Client: The target is the endoribonuclease YoeB from Enterococcus. This site mixes lysines and an arginine with exposed hydrophobic side chains. How does a binder cover the greasy parts while accommodating so much positive charge?

Target: MGYNVKIKKNARKDLPKLKSVNLASKFDELIKVIKENPFQTPPPYEKLTGLPYYSRRLNIKHRLVYSVEEESKTITILSVWSHYERGL

Starting minibinder: QSMKERILEKLDKSRGEDDDEIILNVFRQSGDVEALVARAIEIVDEAKEKGEDSSEALIKKLKKFVRSQ

Structure prediction before any mutation:
């Protein structure tokens, strides 16, 4: 059955940018992985310290940041356009 | 099968899905066309602001847009 996806408004605005930098396929791959199991490894993820957020690398510059709500089986995409040297 | 036809077919299969899942369906079927996804997101956001965002209403609006492409 898997998880449902919600997308924060700011992350939604950044989705088109993924196409301009050739990350659409990687993004789709990661979405399929986390919808089946948000904690699947490989590929690796990082849990952000002190926050209930998880990060997976889209490339050397950008990360997919999401939260997981187990009761509702919902993944919320918080960011797709973060700087290389920063998390959220 | 053309990109337009793939998107229209996927939208027909998206009845009853949440708005964000519908956006992801368009994203997945739109290749490298950034402007198509950007406009689809605007259409969904505008519909939500007006309270006209049932999955059927969103799909109808999105199909009209895609057909005009």
């Amino acid at each position: 059955m898997g998880y449902n996806v919600k997308i924060k408004k700011n992350a939604r605005k950044d989705l088109p940018k993924l196409k301009s930098v050739n990350l659409a396929s990687k993004f789709d791959e990661l979405i399929k992985v986390i919808k089946e199991n948000p904690f699947q490894t490989p590929p690796p993820y990082e849990k952000l310290t002190g926050l209930p957020y998880y990060s997976r690398r889209l490339n050397i510059k950008h990360r997919l940041v999401y939260s997981v709500e187990e009761e509702s089986k919902t993944i919320t995409i918080l960011s797709v356009w973060s700087h290389y040297e920063r998390g959220l | 099968q053309s990109m337009k036809e793939r998107i229209l077919e996927k939208l027909d299969k998206s009845r009853g899905e949440d708005d964000d899942e519908i956006i992801l369906n368009v994203f997945r079927q739109s290749g490298d066309v950034e402007a198509l996804v950007a406009r689809a997101i605007e259409i969904v956001d505008e519909a939500k602001e007006k309270g006209e965002d049932s999955s059927e209403a969103l799909i109808k609006k999105l199909k009209k847009f895609v057909r005009s492409q």

Consultant: The starting design uses its second and third helices, placing L24 and F27 on hydrophobic patches and acidic side chains beside target K6, R12 and K35. All structures and binding effects here are computed, not measured. Each mutant is made from, and compared with, the best design so far, called the reference.

Client: True or false: E17L with E34A would cost the binder some binding.

Consultant: False; it gains predicted binding and becomes the reference. In helix 3, alanine keeps the glutamate's contact with target P16 and adds one with K19. Loop position 17 has no steady target contact either way. A small nonpolar residue may sit better against proline, but neither replacement is tested alone.

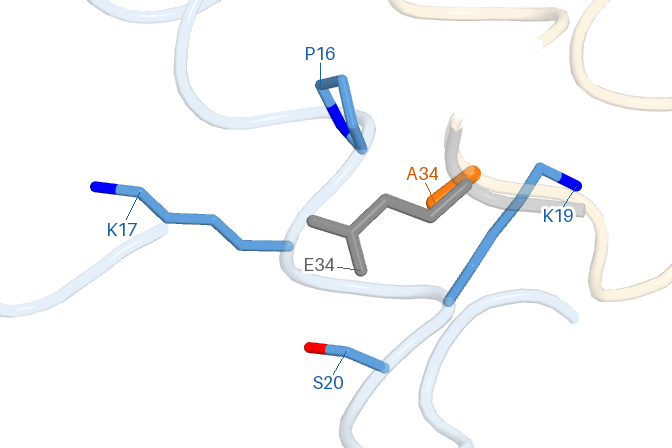
E34A, with the old side chain gray, the new one orange, and target P16, K17, K19 and S20 blue. Here and below, any dashes link polar atoms that lie close in one sampled model; the text goes by what most predictions agree on, which may be fewer bonds.

Client: What is your best estimate: does E5D strengthen, weaken or preserve binding?

Consultant: Preserves it, by this prediction, so the reference stays. Neither acid engages the target from helix 1.

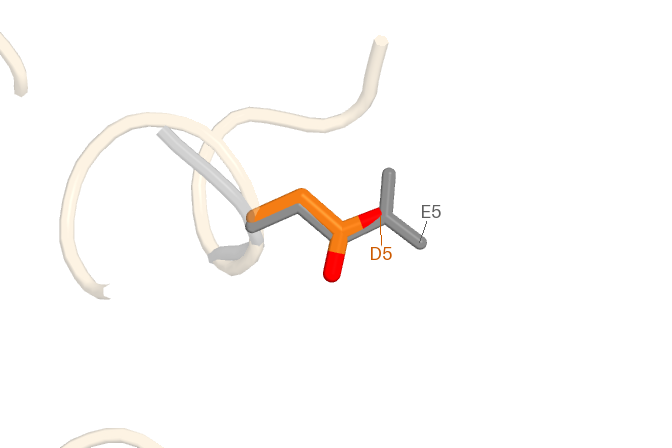
E5D, with no target residue close enough to draw.

Client: Weaker or stronger: the binder with L62H?

Consultant: Neither, as modelled. Both side chains lie off the interface in helix 4. Binder A38 and I41 lose contacts with target P16 and L15, respectively, at no evident cost.

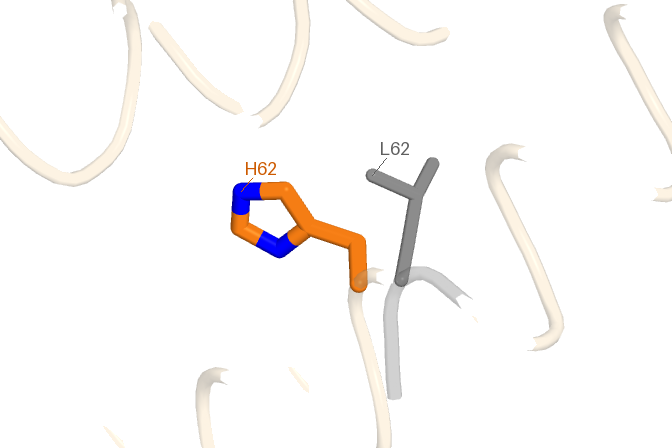
L62H, with no target residue in range.

Client: Is the interaction likely to be reinforced by I41V?

Consultant: Yes, it is predicted to be reinforced, and V41 joins L17 and A34 in the reference. In helix 3, isoleucine touches target R12, L15 and P16. Valine, one carbon smaller, touches only R12, which binder K48 now also rests against. Less bulk may let the helix settle better, though the contacts alone do not explain the gain.

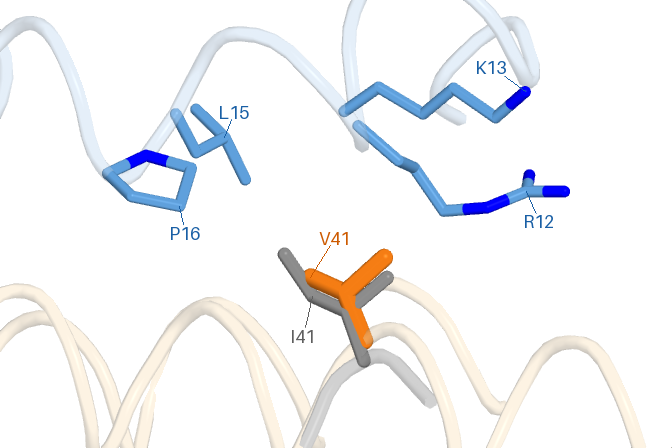
I41V beside target R12, K13, L15 and P16.

Client: True or false: I23Y would cost some binding.

Consultant: True, and the predicted loss is large. In helix 2, isoleucine lies against target R12. Tyrosine meets L15 instead, and binder F27 loses touch with target L18. The bulky ring may disturb the neighboring packing.

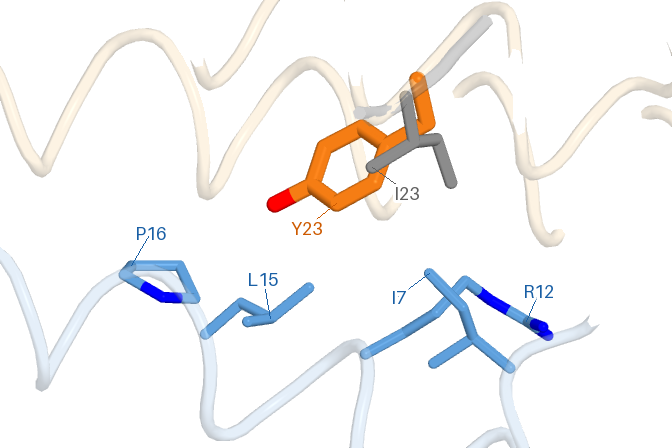
I23Y beside target I7, R12, L15 and P16.

Client: Would you estimate that I23K with S30P strengthens, weakens or preserves binding?

Consultant: Weakens it greatly, by this prediction, leaving no reliable bound arrangement. Lysine would put positive charge beside target R12, while proline removes the loop serine's hydroxyl, a hydrogen-bond partner for target K19. Either could be responsible.

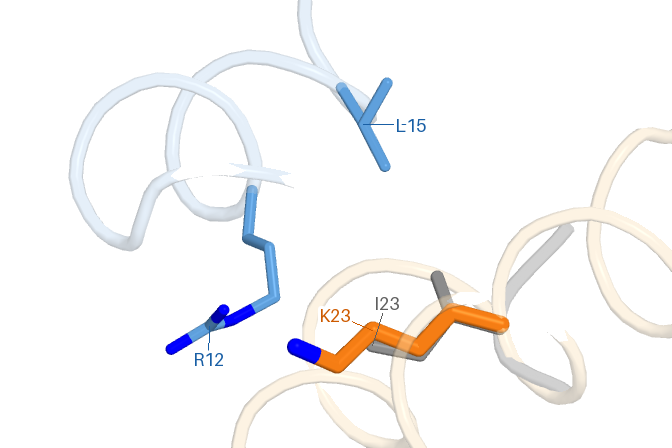
I23K, overlaid on the reference pose, near target R12 and L15.

Client: Weaker or stronger: the binder with E21Y and I23M?

Consultant: Much weaker, as computed. In helix 2, E21 forms a salt bridge with target K35 and a hydrogen bond to the V5 backbone. Tyrosine touches both residues but makes neither bond. Methionine keeps target R12 and adds L15, while binder L24 loses target V5. The missing polar bonds are a plausible cause, but the replacements' effects cannot be separated.

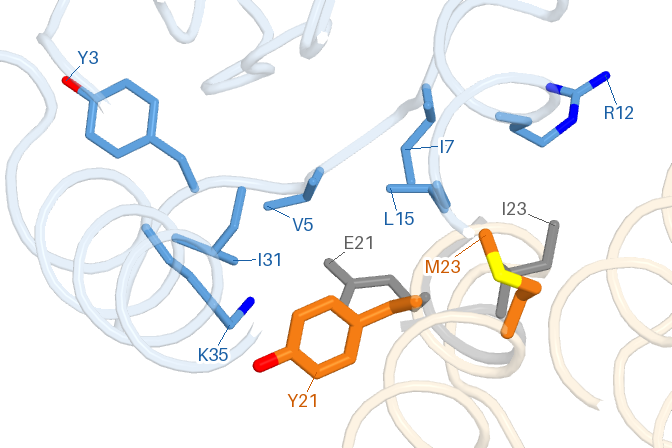
E21Y and I23M among target residues including V5, R12, L15 and K35.

Client: Is the interaction likely to be reinforced by L24F with E49S?

Consultant: No, it is predicted to be badly undermined, with no dependable pose. L24 nestles against target V5, I7 and F27, where a ring may not fit. Serine also removes the charge with which E49, in helix 3, pairs with target K9. This mutant cannot apportion the blame.

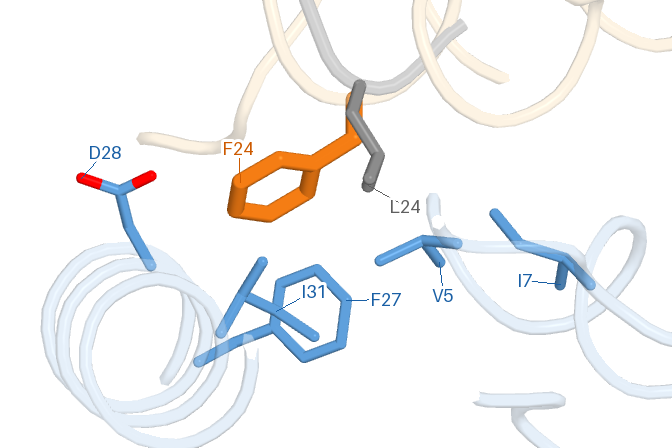
L24F, overlaid on the reference pose, near target V5, I7, F27, D28 and I31.

Client: True or false: E21V with D32Q would cost some binding.

Consultant: True; predicted binding falls sharply, and the binder's placement becomes uncertain. Valine cannot reproduce E21's bonds to target V5 and K35, whereas loop residue D32 only grazes target K19. Suspicion again falls on losing E21, without isolating it.

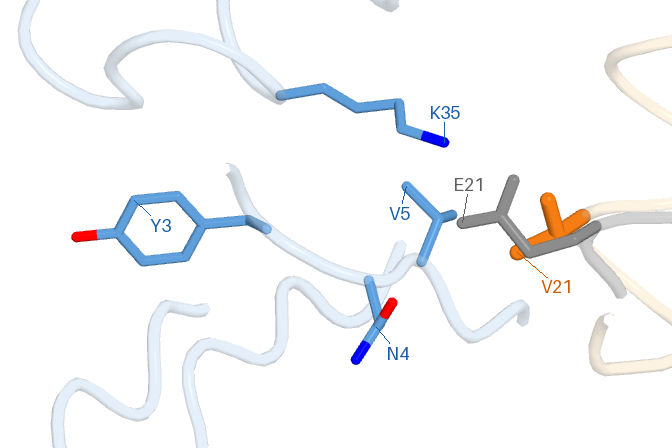
E21V, overlaid on the reference pose, near target Y3, N4, V5 and K35.

Client: What is your estimate for S54P: binding strengthened, weakened or preserved?

Consultant: Preserved, in the model. Neither residue engages the target from this loop. Binder I23 and K48 stop resting against target R12 without apparent penalty, and the reference stands.

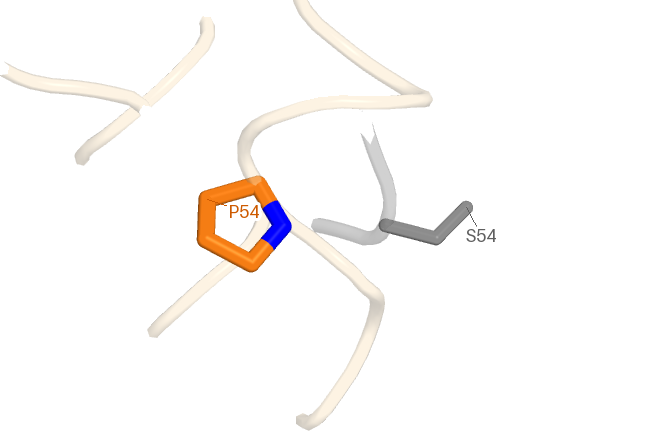
S54P, with the reference overlaid on the mutant's pose and no target residue nearby.

Client: Weaker or stronger: the binder with D20S?

Consultant: Neither is predicted, so D20 stays. Like aspartate, serine sits against target K6 and I7 from helix 2 and hydrogen-bonds to the I7 backbone. The salt bridge to target R12 goes, but binder D19 forms one instead, which may compensate.

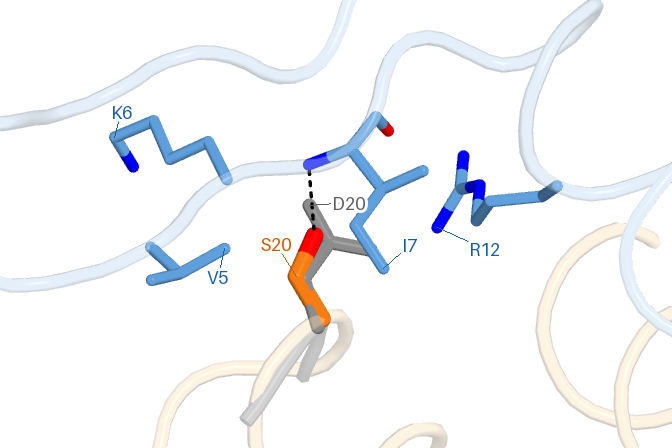
D20S beside target V5, K6, I7 and R12.

Client: Are D32Y and V41T together likely to reinforce the interaction?

Consultant: No, the modelled interaction is severely undermined, and no trustworthy pose emerges. Threonine puts a hydroxyl where valine meets target R12, and tyrosine replaces a small acid near target K19 with a large ring. Which matters more is unresolved.

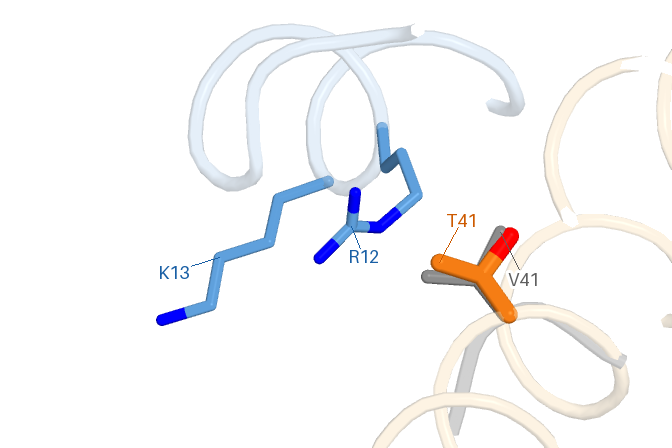
V41T, overlaid on the reference pose, near target R12 and K13.

Client: True or false: R28E would cost some binding.

Consultant: True, a great deal of it, by prediction. From helix 2, arginine lies against target D28 and forms a salt bridge with it. With glutamate, the binder shifts, position 28 meets target Y84, and binder V37 loses target K19. Repulsion from target D28 is a likely reason: even a basic site has acidic spots.

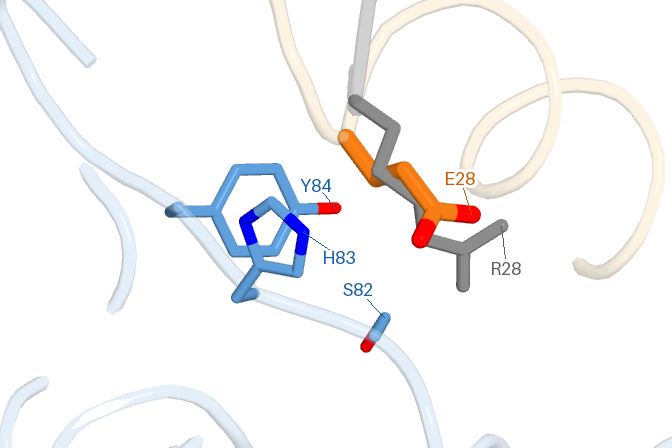
R28E, with the reference overlaid on the mutant's pose, near target S82, H83 and Y84.

Client: Could you estimate whether L24F alone strengthens, weakens or preserves binding?

Consultant: Weakens it greatly, by this prediction, again without a credible pose. So L24F is damaging even with E49 intact. The patch formed by target V5, I7 and F27 seems to suit branched leucine better than a larger, flat ring.

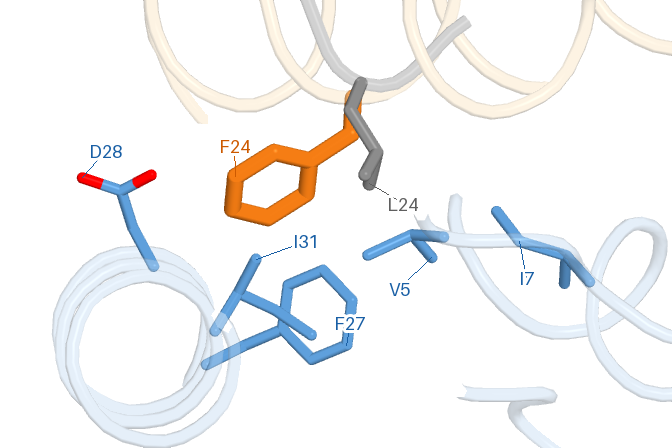
L24F alone, overlaid on the reference pose, near target V5, I7, F27, D28 and I31.

Client: Weaker or stronger: the binder with S30D?

Consultant: Weaker, as modelled. Serine hydrogen-bonds to target K19, but aspartate finds no steady partner despite its complementary charge. Binder G31 and V37 also lose K19, and binder A34 loses target P16. New contacts, including one from the binder's Q29 backbone to K19, apparently fail to compensate. Loop geometry may matter more here than charge.

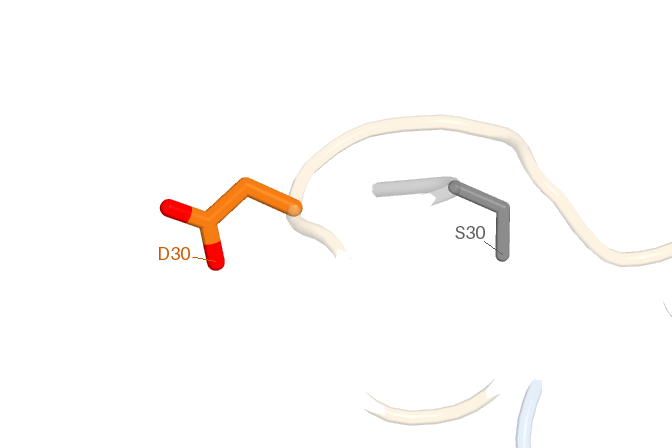
S30D, with the reference overlaid on the mutant's pose and no target residue close enough to draw.

Client: Is the interaction likely to be reinforced by F27T?

Consultant: No, it is expected to be heavily undermined. From helix 2, the binder's ring spans target L15, L18, K19, A24 and F27. Threonine keeps only the backbone hydrogen bond to K19, and binder S30 loses its own bond to that lysine. Threonine is probably too small and polar to cover this patch.

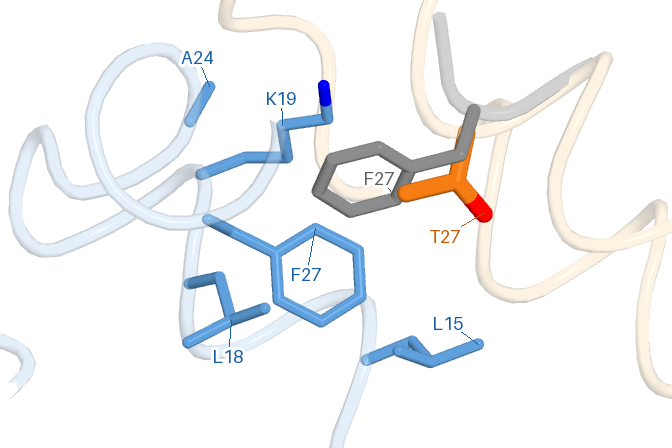
F27T beside target L15, L18, K19, A24 and F27.

Client: Which design comes out best?

Consultant: The one carrying E17L, E34A and I41V, which has a confidently modelled interface and better predicted binding than the start.

Final sequence: QSMKERILEKLDKSRGLDDDEIILNVFRQSGDVAALVARAVEIVDEAKEKGEDSSEALIKKLKKFVRSQ

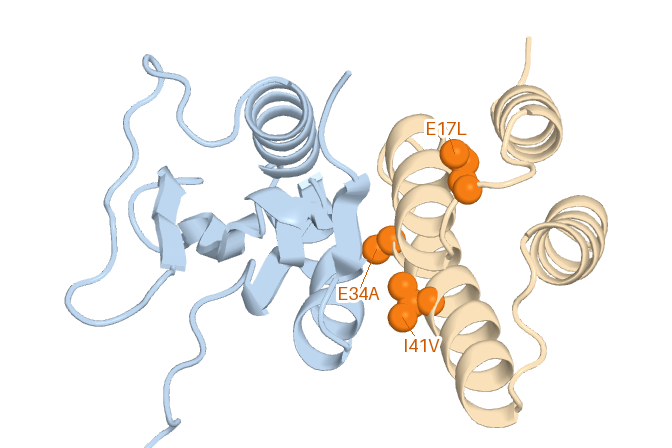
The final complex, with the target pale blue, the binder pale orange, and side chains that differ from the start as orange spheres.

Client: What does this target want from a binder?

Consultant: The predictions favor a closely fitted hydrophobic center on helix 2: leucine at 24 against target V5, I7 and F27, phenylalanine at 27 across the patch around target L15 and L18, and isoleucine rather than tyrosine at 23. On helix 3 they favor small nonpolar residues, with valine at 41 and, less certainly, alanine at 34.

Around that center, they favor polar partners matched to their neighbors: arginine at 28 for target D28, serine at 30 for target K19, and probably glutamate at 21 for target K35 and the V5 backbone. Position 20 accepts aspartate or serine, both of which bond to the target's I7 backbone. The predictions argue against aromatic bulk at 23 or 24, a small polar residue at 27, and putting acids at 28 or 30 simply because the site is rich in positive charge.